A binder for this site on a bacterial lysozyme has to satisfy mixed chemistry: polar and charged side chains on helices, a loop with exposed backbone groups, and nonpolar patches among them. Covering the nonpolar surface can pay, but any polar group buried along the way needs a partner to replace water. All structures and effects on binding described here are computed, and none has been tested by experiment.

The target sequence is: GTTVYPNGVKVKKGDTCTAEQAKTYFKHDLAKFEKTVNESVSVPLSQNQFDALVSLTYNIGSGAFKGSTLLKLLNKGDYQGAADQFLVWNKAGGKVMKGLVRRREAELALFLKK

The starting design, a 73-residue helical minibinder, is: SREERRLLRRLASQIGSKVSTGKPFDAERMARQAQEILRANYGSTITLDEVRAYARWAIKNPPEARKLLYEED

A model of the two together, with the target as the first chain:
Amino acid sequence: GTTVYPNGVKVKKGDTCTAEQAKTYFKHDLAKFEKTVNESVSVPLSQNQFDALVSLTYNIGSGAFKGSTLLKLLNKGDYQGAADQFLVWNKAGGKVMKGLVRRREAELALFLKK
Amino acid sequence: SREERRLLRRLASQIGSKVSTGKPFDAERMARQAQEILRANYGSTITLDEVRAYARWAIKNPPEARKLLYEED
């Protein structure tokens, strides 16, 4: 029968990740995207700019970031043009998602913050 | 300040990566832009010559410069 699926055994064994393990996974994921931003960007970044780009890259993926118009403009020294490009990354499945719009707006605000 | 040190470490790491991969970059432009950010955003008194020294060091020491991305204060 199907005795394993309904009894929740998988849920109990998989659900008790320690706080330290969760923190380790989060740090490792950030390090990957920090490396992507650091290696792809050829102009200096304030801490706020770096953090905004890392957040964007985490959300859209390293491949999308590396091929983005945002990166091209940024590497030409056009920080404002790069800033404007945050807002274009607002779709999932071809549809504009309000949650992504809000996230891009927050990342843009961080990028422009002194 | 902490933000100043982090920016300089990132600058060095960016340059180290470019040198290690043979990709073109403009060290003088990067130094000037970095000094402007340090002055405008963090009120730094660092001189352009000091930022140039970081850039020159990174050019001469790419593996060590690349590791600076992961250093903590």
């Amino acid at each position: 029968g199907t005795t394993v699926y309904p009894n929740g055994v998988k849920v109990k064994k998989g659900d008790t990740c320690t706080a330290e393990q969760a923190k380790t996974y989060f740090k490792h994921d950030l390090a990957k995207f920090e490396k992507t931003v650091n290696e792809s960007v050829s102009v200096p970044l304030s801490q706020n700019q770096f953090d905004a780009l890392v957040s964007l890259t985490y959300n859209i993926g390293s491949g999308a970031f590396k091929g983005s118009t945002l990166l091209k403009l940024l590497n030409k020294g056009d920080y404002q043009g790069a800033a404007d490009q945050f807002l274009v990354w607002n779709k999932a499945g071809g549809k504009v998602m309000k949650g992504l719009v809000r996230r891009r707006e927050a990342e843009l605000a961080l990028f422009l913050k002194k | 300040s902490r933000e100043e040190r982090r920016l300089l470490r990132r600058l060095a790491s960016q340059i180290g990566s470019k040198v290690s991969t043979g990709k073109p970059f403009d060290a003088e432009r990067m130094a000037r832009q970095a000094q402007e950010i340090l002055r405008a955003n963090y009120g730094s008194t660092i001189t352009l010559d000091e930022v140039r020294a970081y850039a020159r060091w990174a050019i001469k020491n790419p593996p060590e410069a690349r590791k600076l991305l992961y250093e903590e204060d």

Every change is made in the binder, and each mutant is built from and compared with the best design so far.

The first mutant combines Q33M and I37M in helix 2. Gln33 rests on the target's Pro44, and Ile37 on its Pro44, Leu45 and Ser46. The model expects binding to rise, and both changes are carried forward. Both methionines now touch the target's Pro44 and Tyr79, and Met33 also reaches Val43. Flexible nonpolar side chains probably suit this patch, although their separate contributions are unknown.

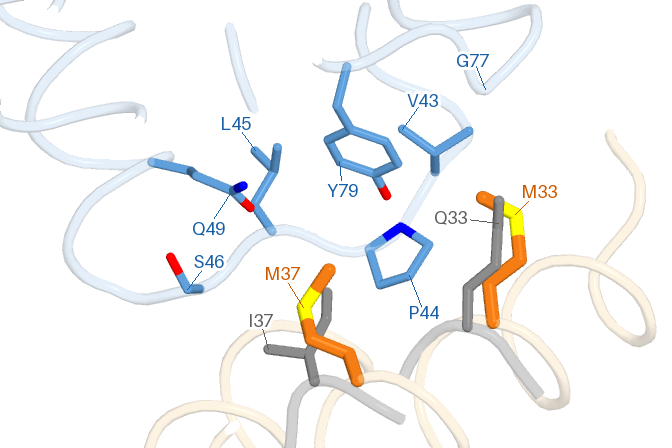
Q33M and I37M near the target's Val43, Pro44 and Tyr79, with old side chains in gray, new ones in orange and target residues in blue. Throughout, dashed lines are the polar contacts of just the one model drawn; a bond that most other predictions lack is treated as absent in the text.

R10S in helix 1 is paired with L69Q in helix 4. Arg10 lies against the target's Leu45, Gln47 and Phe50 and hydrogen-bonds to Gln47, while Leu69 touches the target's Asn38 and Phe50. Predicted binding is far worse than that of the best design so far. Ser10 bonds to the target's Leu45 backbone but no longer reaches Gln47 or Phe50, and Gln69 retains only Phe50. Lost packing at either position could be responsible.

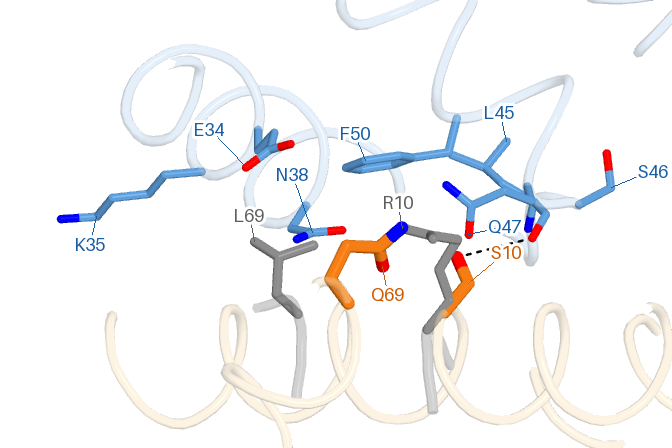
R10S and L69Q with the target's Asn38, Leu45, Gln47 and Phe50.

The next mutant carries L7F, K18L, A34H and L69Y. Leu7 grazes the target's Leu45 and Ser46, and Lys18 hydrogen-bonds to its Ser42 and Glu39 backbone. Ala34 sits on the target's Pro44, and Leu69 on its Asn38 and Phe50. The predicted effect is to reduce binding sharply. No reliable bound arrangement emerges, so contacts cannot identify the cause.

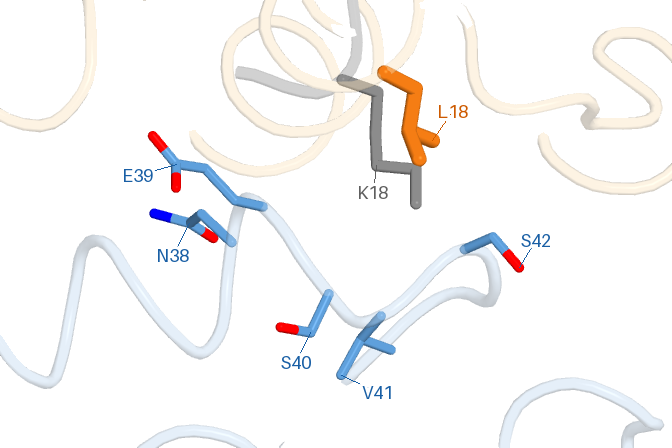
K18L beside the target's Glu39 and Ser42.

R10K and R29I replace two arginines. Arg10 contacts the target's Leu45, Gln47 and Phe50, and Arg29, in helix 2, hydrogen-bonds to the backbone of its Asn75 and Lys76. Modeled binding is greatly diminished. Lys10 keeps the target's Gln47 and Phe50 but loses Leu45, and Ile29 makes no lasting contact. Lysine lacks arginine's broad, flat end, and the isoleucine side chain cannot donate hydrogen bonds; either deficit may matter.

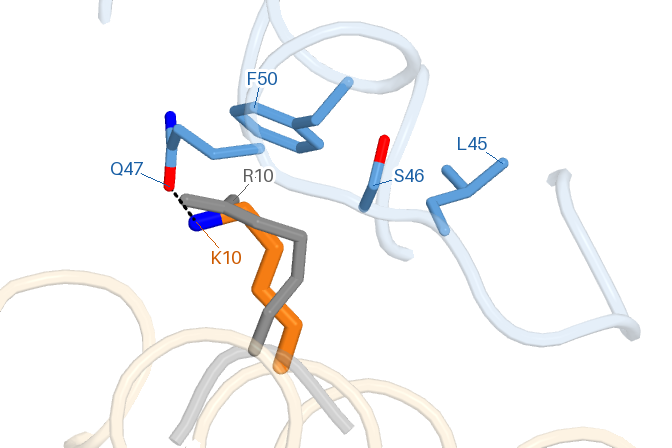
R10K with the target's Leu45, Gln47 and Phe50.

K18L is combined with M33I. Lys18, in helix 1, bonds to the target's Glu39 backbone and Ser42, while Met33 covers its Val43, Pro44 and Tyr79. The predicted verdict is neutral, and neither change is kept. Leu18 rests on the target's Ser42 without the hydrogen bonds, and Ile33 loses the target's Val43. The changes could each be harmless, or they could cancel.

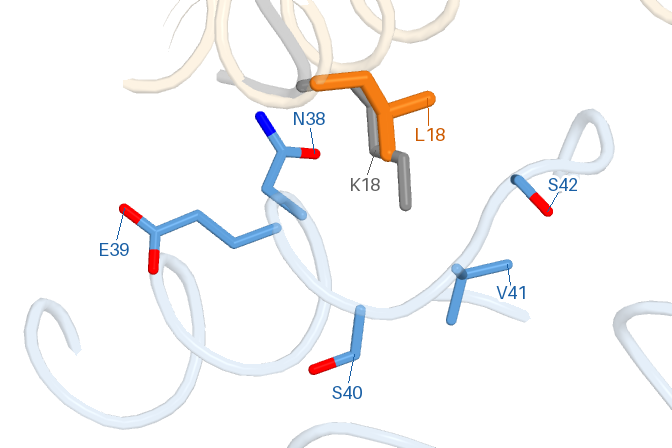
K18L near the target's Glu39, Val41 and Ser42.

R6S, S13Y, R29M and L69W come together. In helix 1, Arg6 leans on the target's Gln47 and Ser13 hydrogen-bonds to its Asn38. Arg29 bonds to the target's Asn75 and Lys76 backbone, and Leu69 touches its Asn38 and Phe50. The model expects binding to fall steeply. Ser6 and Tyr13 find hydrogen bonds to the target's Gln47 and Glu39, respectively, but Met29 disengages and Trp69 keeps only Phe50. The binder's Ser13 and Ser17 bonds to the target's Asn38 also vanish, and the new bonds apparently cannot compensate.

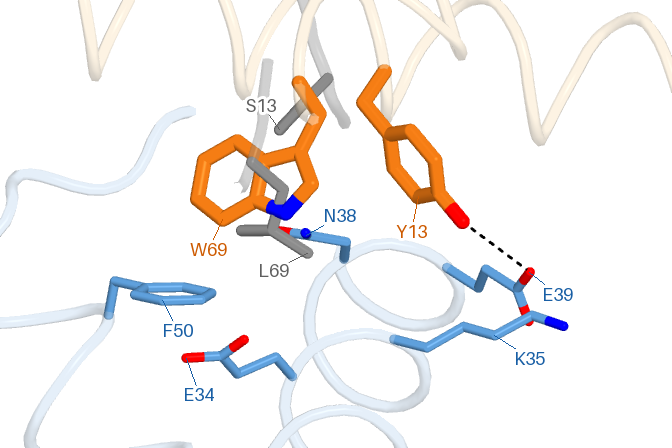
S13Y and L69W around the target's Asn38, Glu39 and Phe50.

Q14S accompanies R29E. Gln14, in helix 1, hydrogen-bonds to the target's backbone at Val41 and Val43, as Arg29 does at Asn75 and Lys76. Computed binding is much worse than that of the best design so far. Ser14 bonds to the target's Asn38 and Val41 but misses Val43, and Glu29 has no stable partner. Serine may be too short, and a carboxylate is poorly suited to backbone carbonyls; the two effects are not separated.

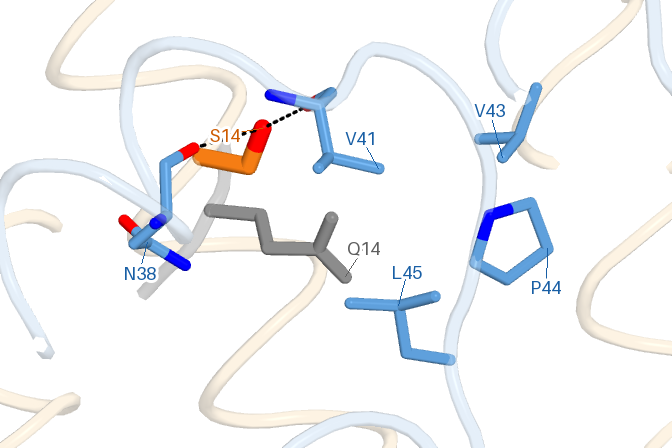
Q14S with the target's Asn38, Val41 and Val43.

L7I alters a helix 1 residue that only brushes the target's Leu45 and Ser46. Its predicted effect is to reduce binding. Ile7 settles against the target's Ser46, so the contacts offer no clear explanation. Branching next to the backbone may suit the helix less well.

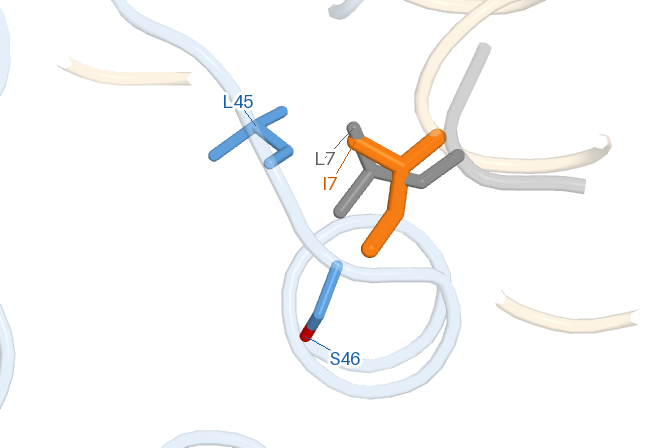
L7I beside the target's Leu45 and Ser46.

A34K lengthens the small helix 2 side chain that rests on the target's Pro44. Predicted binding is strongly diminished. Lys34 still touches that proline and adds a hydrogen bond to the target's Leu45 backbone. Fitting a long, charged group into a close-packed spot probably costs more than the bond returns.

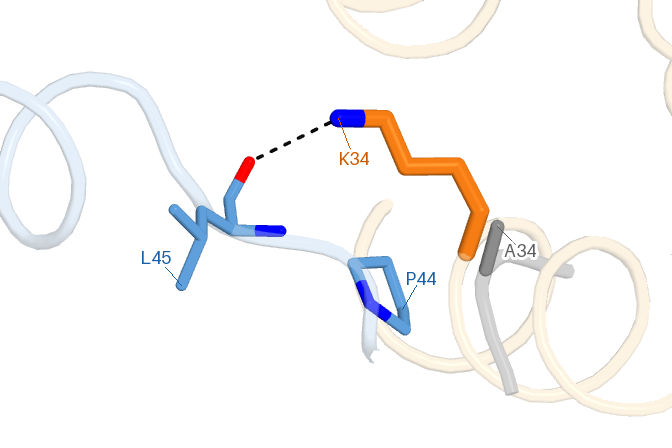
A34K with the target's Pro44 and Leu45.

K18L is now made alone, replacing the lysine that bonds to the target's Glu39 backbone and Ser42. The predicted verdict is a gain, and the change is carried forward. Leu18 lies against the target's Ser42, and the binder's Gln14 gains contact with the target's Leu45. Exposed hydrogen bonds compete with water and may be worth less here than nonpolar packing. The result also suggests that M33I offset this benefit earlier.

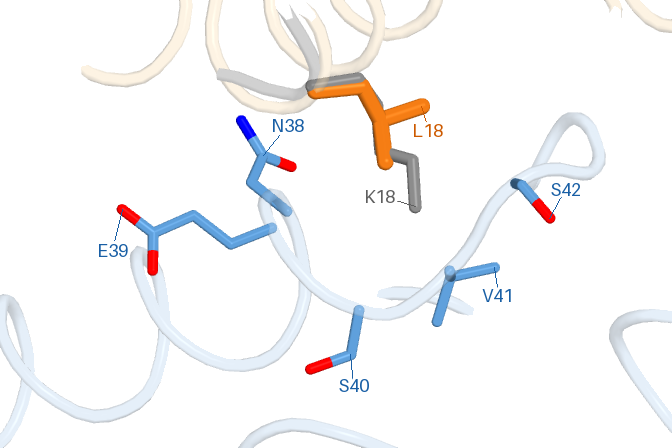
K18L alongside the target's Glu39, Val41 and Ser42.

L7F and L11A change neighbors on helix 1. Leu7 skims the target's Leu45 and Ser46, and Leu11 its Pro44. The model expects binding to hold, and the pair is not kept. Phe7 spreads across all three target residues, whereas Ala11 falls out of contact. The larger ring may make up for the trimmed leucine.

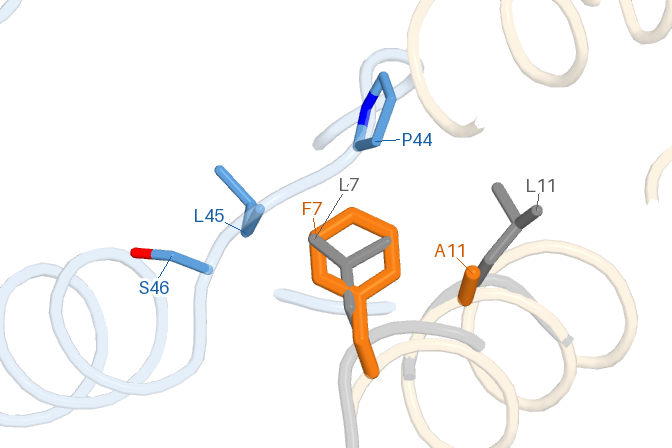
L7F and L11A facing the target's Pro44, Leu45 and Ser46.

Another mutant combines R6K, M30K, M33Y and L69I. Arg6 touches the target's Gln47, Met30 its Ser42 and Val43, Met33 its Val43, Pro44 and Tyr79, and Leu69 its Glu34, Asn38 and Phe50. Predicted binding is far below that of the best design so far. The model finds no trustworthy placement for the binder. A charge at position 30 or a ring at 33 might disturb packing on the loop, but neither is isolated.

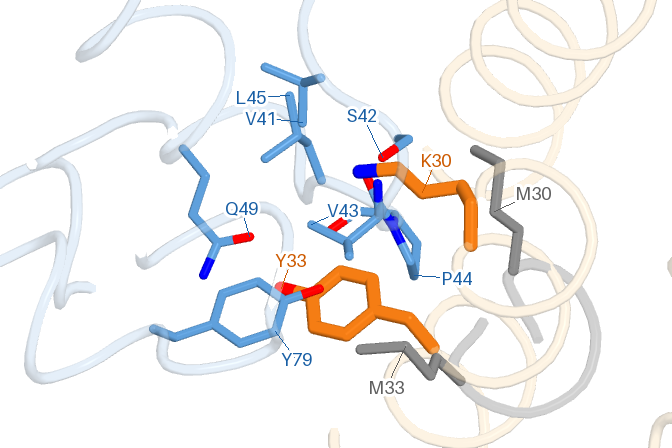
M30K and M33Y, laid onto the earlier design's pose, near the target's Ser42, Val43, Pro44 and Tyr79.

Q14L replaces the glutamine that bonds to the target's Val41 and Val43 backbone and touches its Leu45. The computed effect is to reduce binding. Leu14 lies against the target's Asn38 and forms neither bond. Unlike position 18, this position seems to need a polar end that can reach the loop backbone.

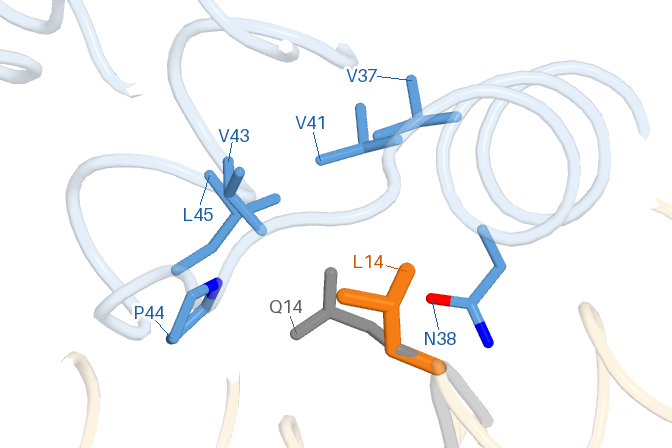
Q14L with the target's Asn38, Val41, Val43 and Leu45.

L11R changes a leucine that makes only glancing contact with the target's Pro44. Modeled binding is severely diminished, and no dependable complex is obtained. Since alanine was tolerated here alongside Phe7, the added charge or length is a likelier cause than the missing leucine.

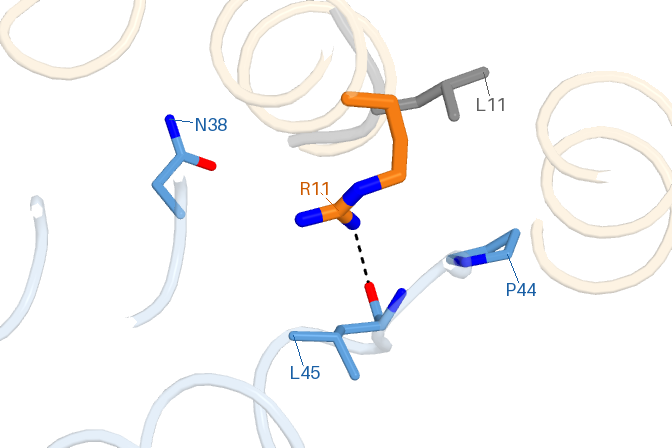
L11R near the target's Asn38, Pro44 and Leu45.

A34V modestly enlarges the alanine on the target's Pro44. The predicted verdict is a large loss. Val34 keeps that contact, but the binder's Arg10 and Gln14 stop packing against the target's Leu45. Together with A34K, this suggests that there is little room for anything larger than alanine, charged or not.

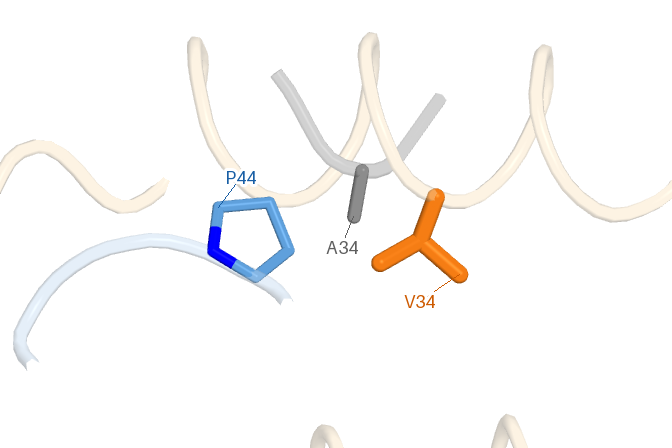
A34V against the target's Pro44.

L7F returns with M33K, T47S and Y54R. Leu7 grazes the target's Leu45 and Ser46, and Met33 covers its Val43, Pro44 and Tyr79. The binder's Thr47, in a loop, and Tyr54, in helix 3, have no persistent target contact. The model expects binding to rise, and all four changes are kept. Phe7 lies on the target's Leu45 and Ser46, and the retained Leu11 now presses on its Pro44. Lys33 keeps the target's Pro44 and Tyr79, presumably through its hydrocarbon stem, while Ser47 and Arg54 remain unengaged. Fuller coverage of the loop is a plausible reason, but no single change can be credited.

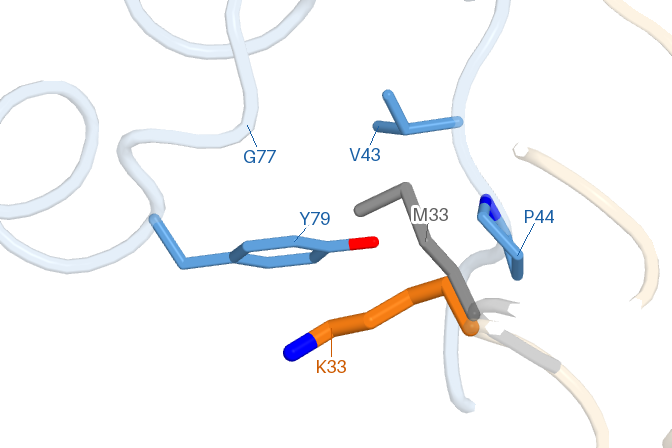
M33K with the target's Val43, Pro44 and Tyr79.

This mutant is the best design overall, with a confidently modeled interface and far better predicted binding than the start. It carries L7F, K18L, Q33K, I37M, T47S and Y54R, and its sequence is: SREERRFLRRLASQIGSLVSTGKPFDAERMARKAQEMLRANYGSTISLDEVRARARWAIKNPPEARKLLYEED

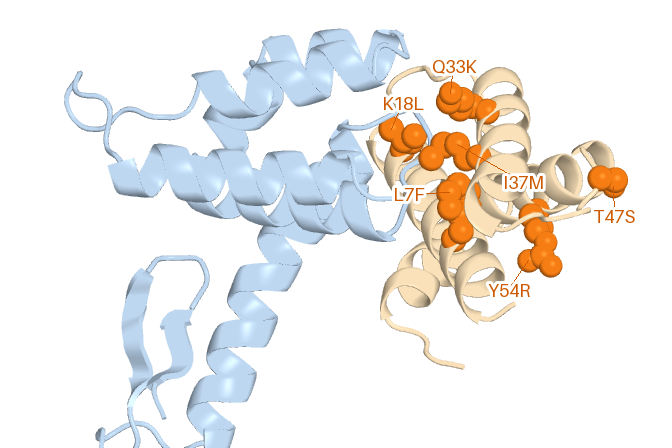
The whole final complex, with the target in pale blue, the binder in pale orange and side chains that differ from the start as orange spheres.

For this target, the predictions favor close, largely nonpolar coverage of its loop from Val41 to Ser46, centered on Pro44. The binder supplies this with Phe7, Leu11, Leu18, Met30, Ala34 and Met37, while methionine or lysine at position 33 extends the contact to the target's Tyr79. The clearest single-change preferences are for alanine at 34, leucine over lysine at 18, and glutamine over leucine at 14, where it bonds to the loop backbone.

Around this core, the predictions favor retaining Arg10 against the target's Gln47 and Phe50, Ser13 at its Asn38, Arg29 at its Asn75 backbone and Leu69 on its Phe50, although these binder positions were only changed in combination. They argue against extra bulk at 34, arginine at 11, isoleucine at 7, and treating a new hydrogen bond as a gain without weighing the packing it may disturb.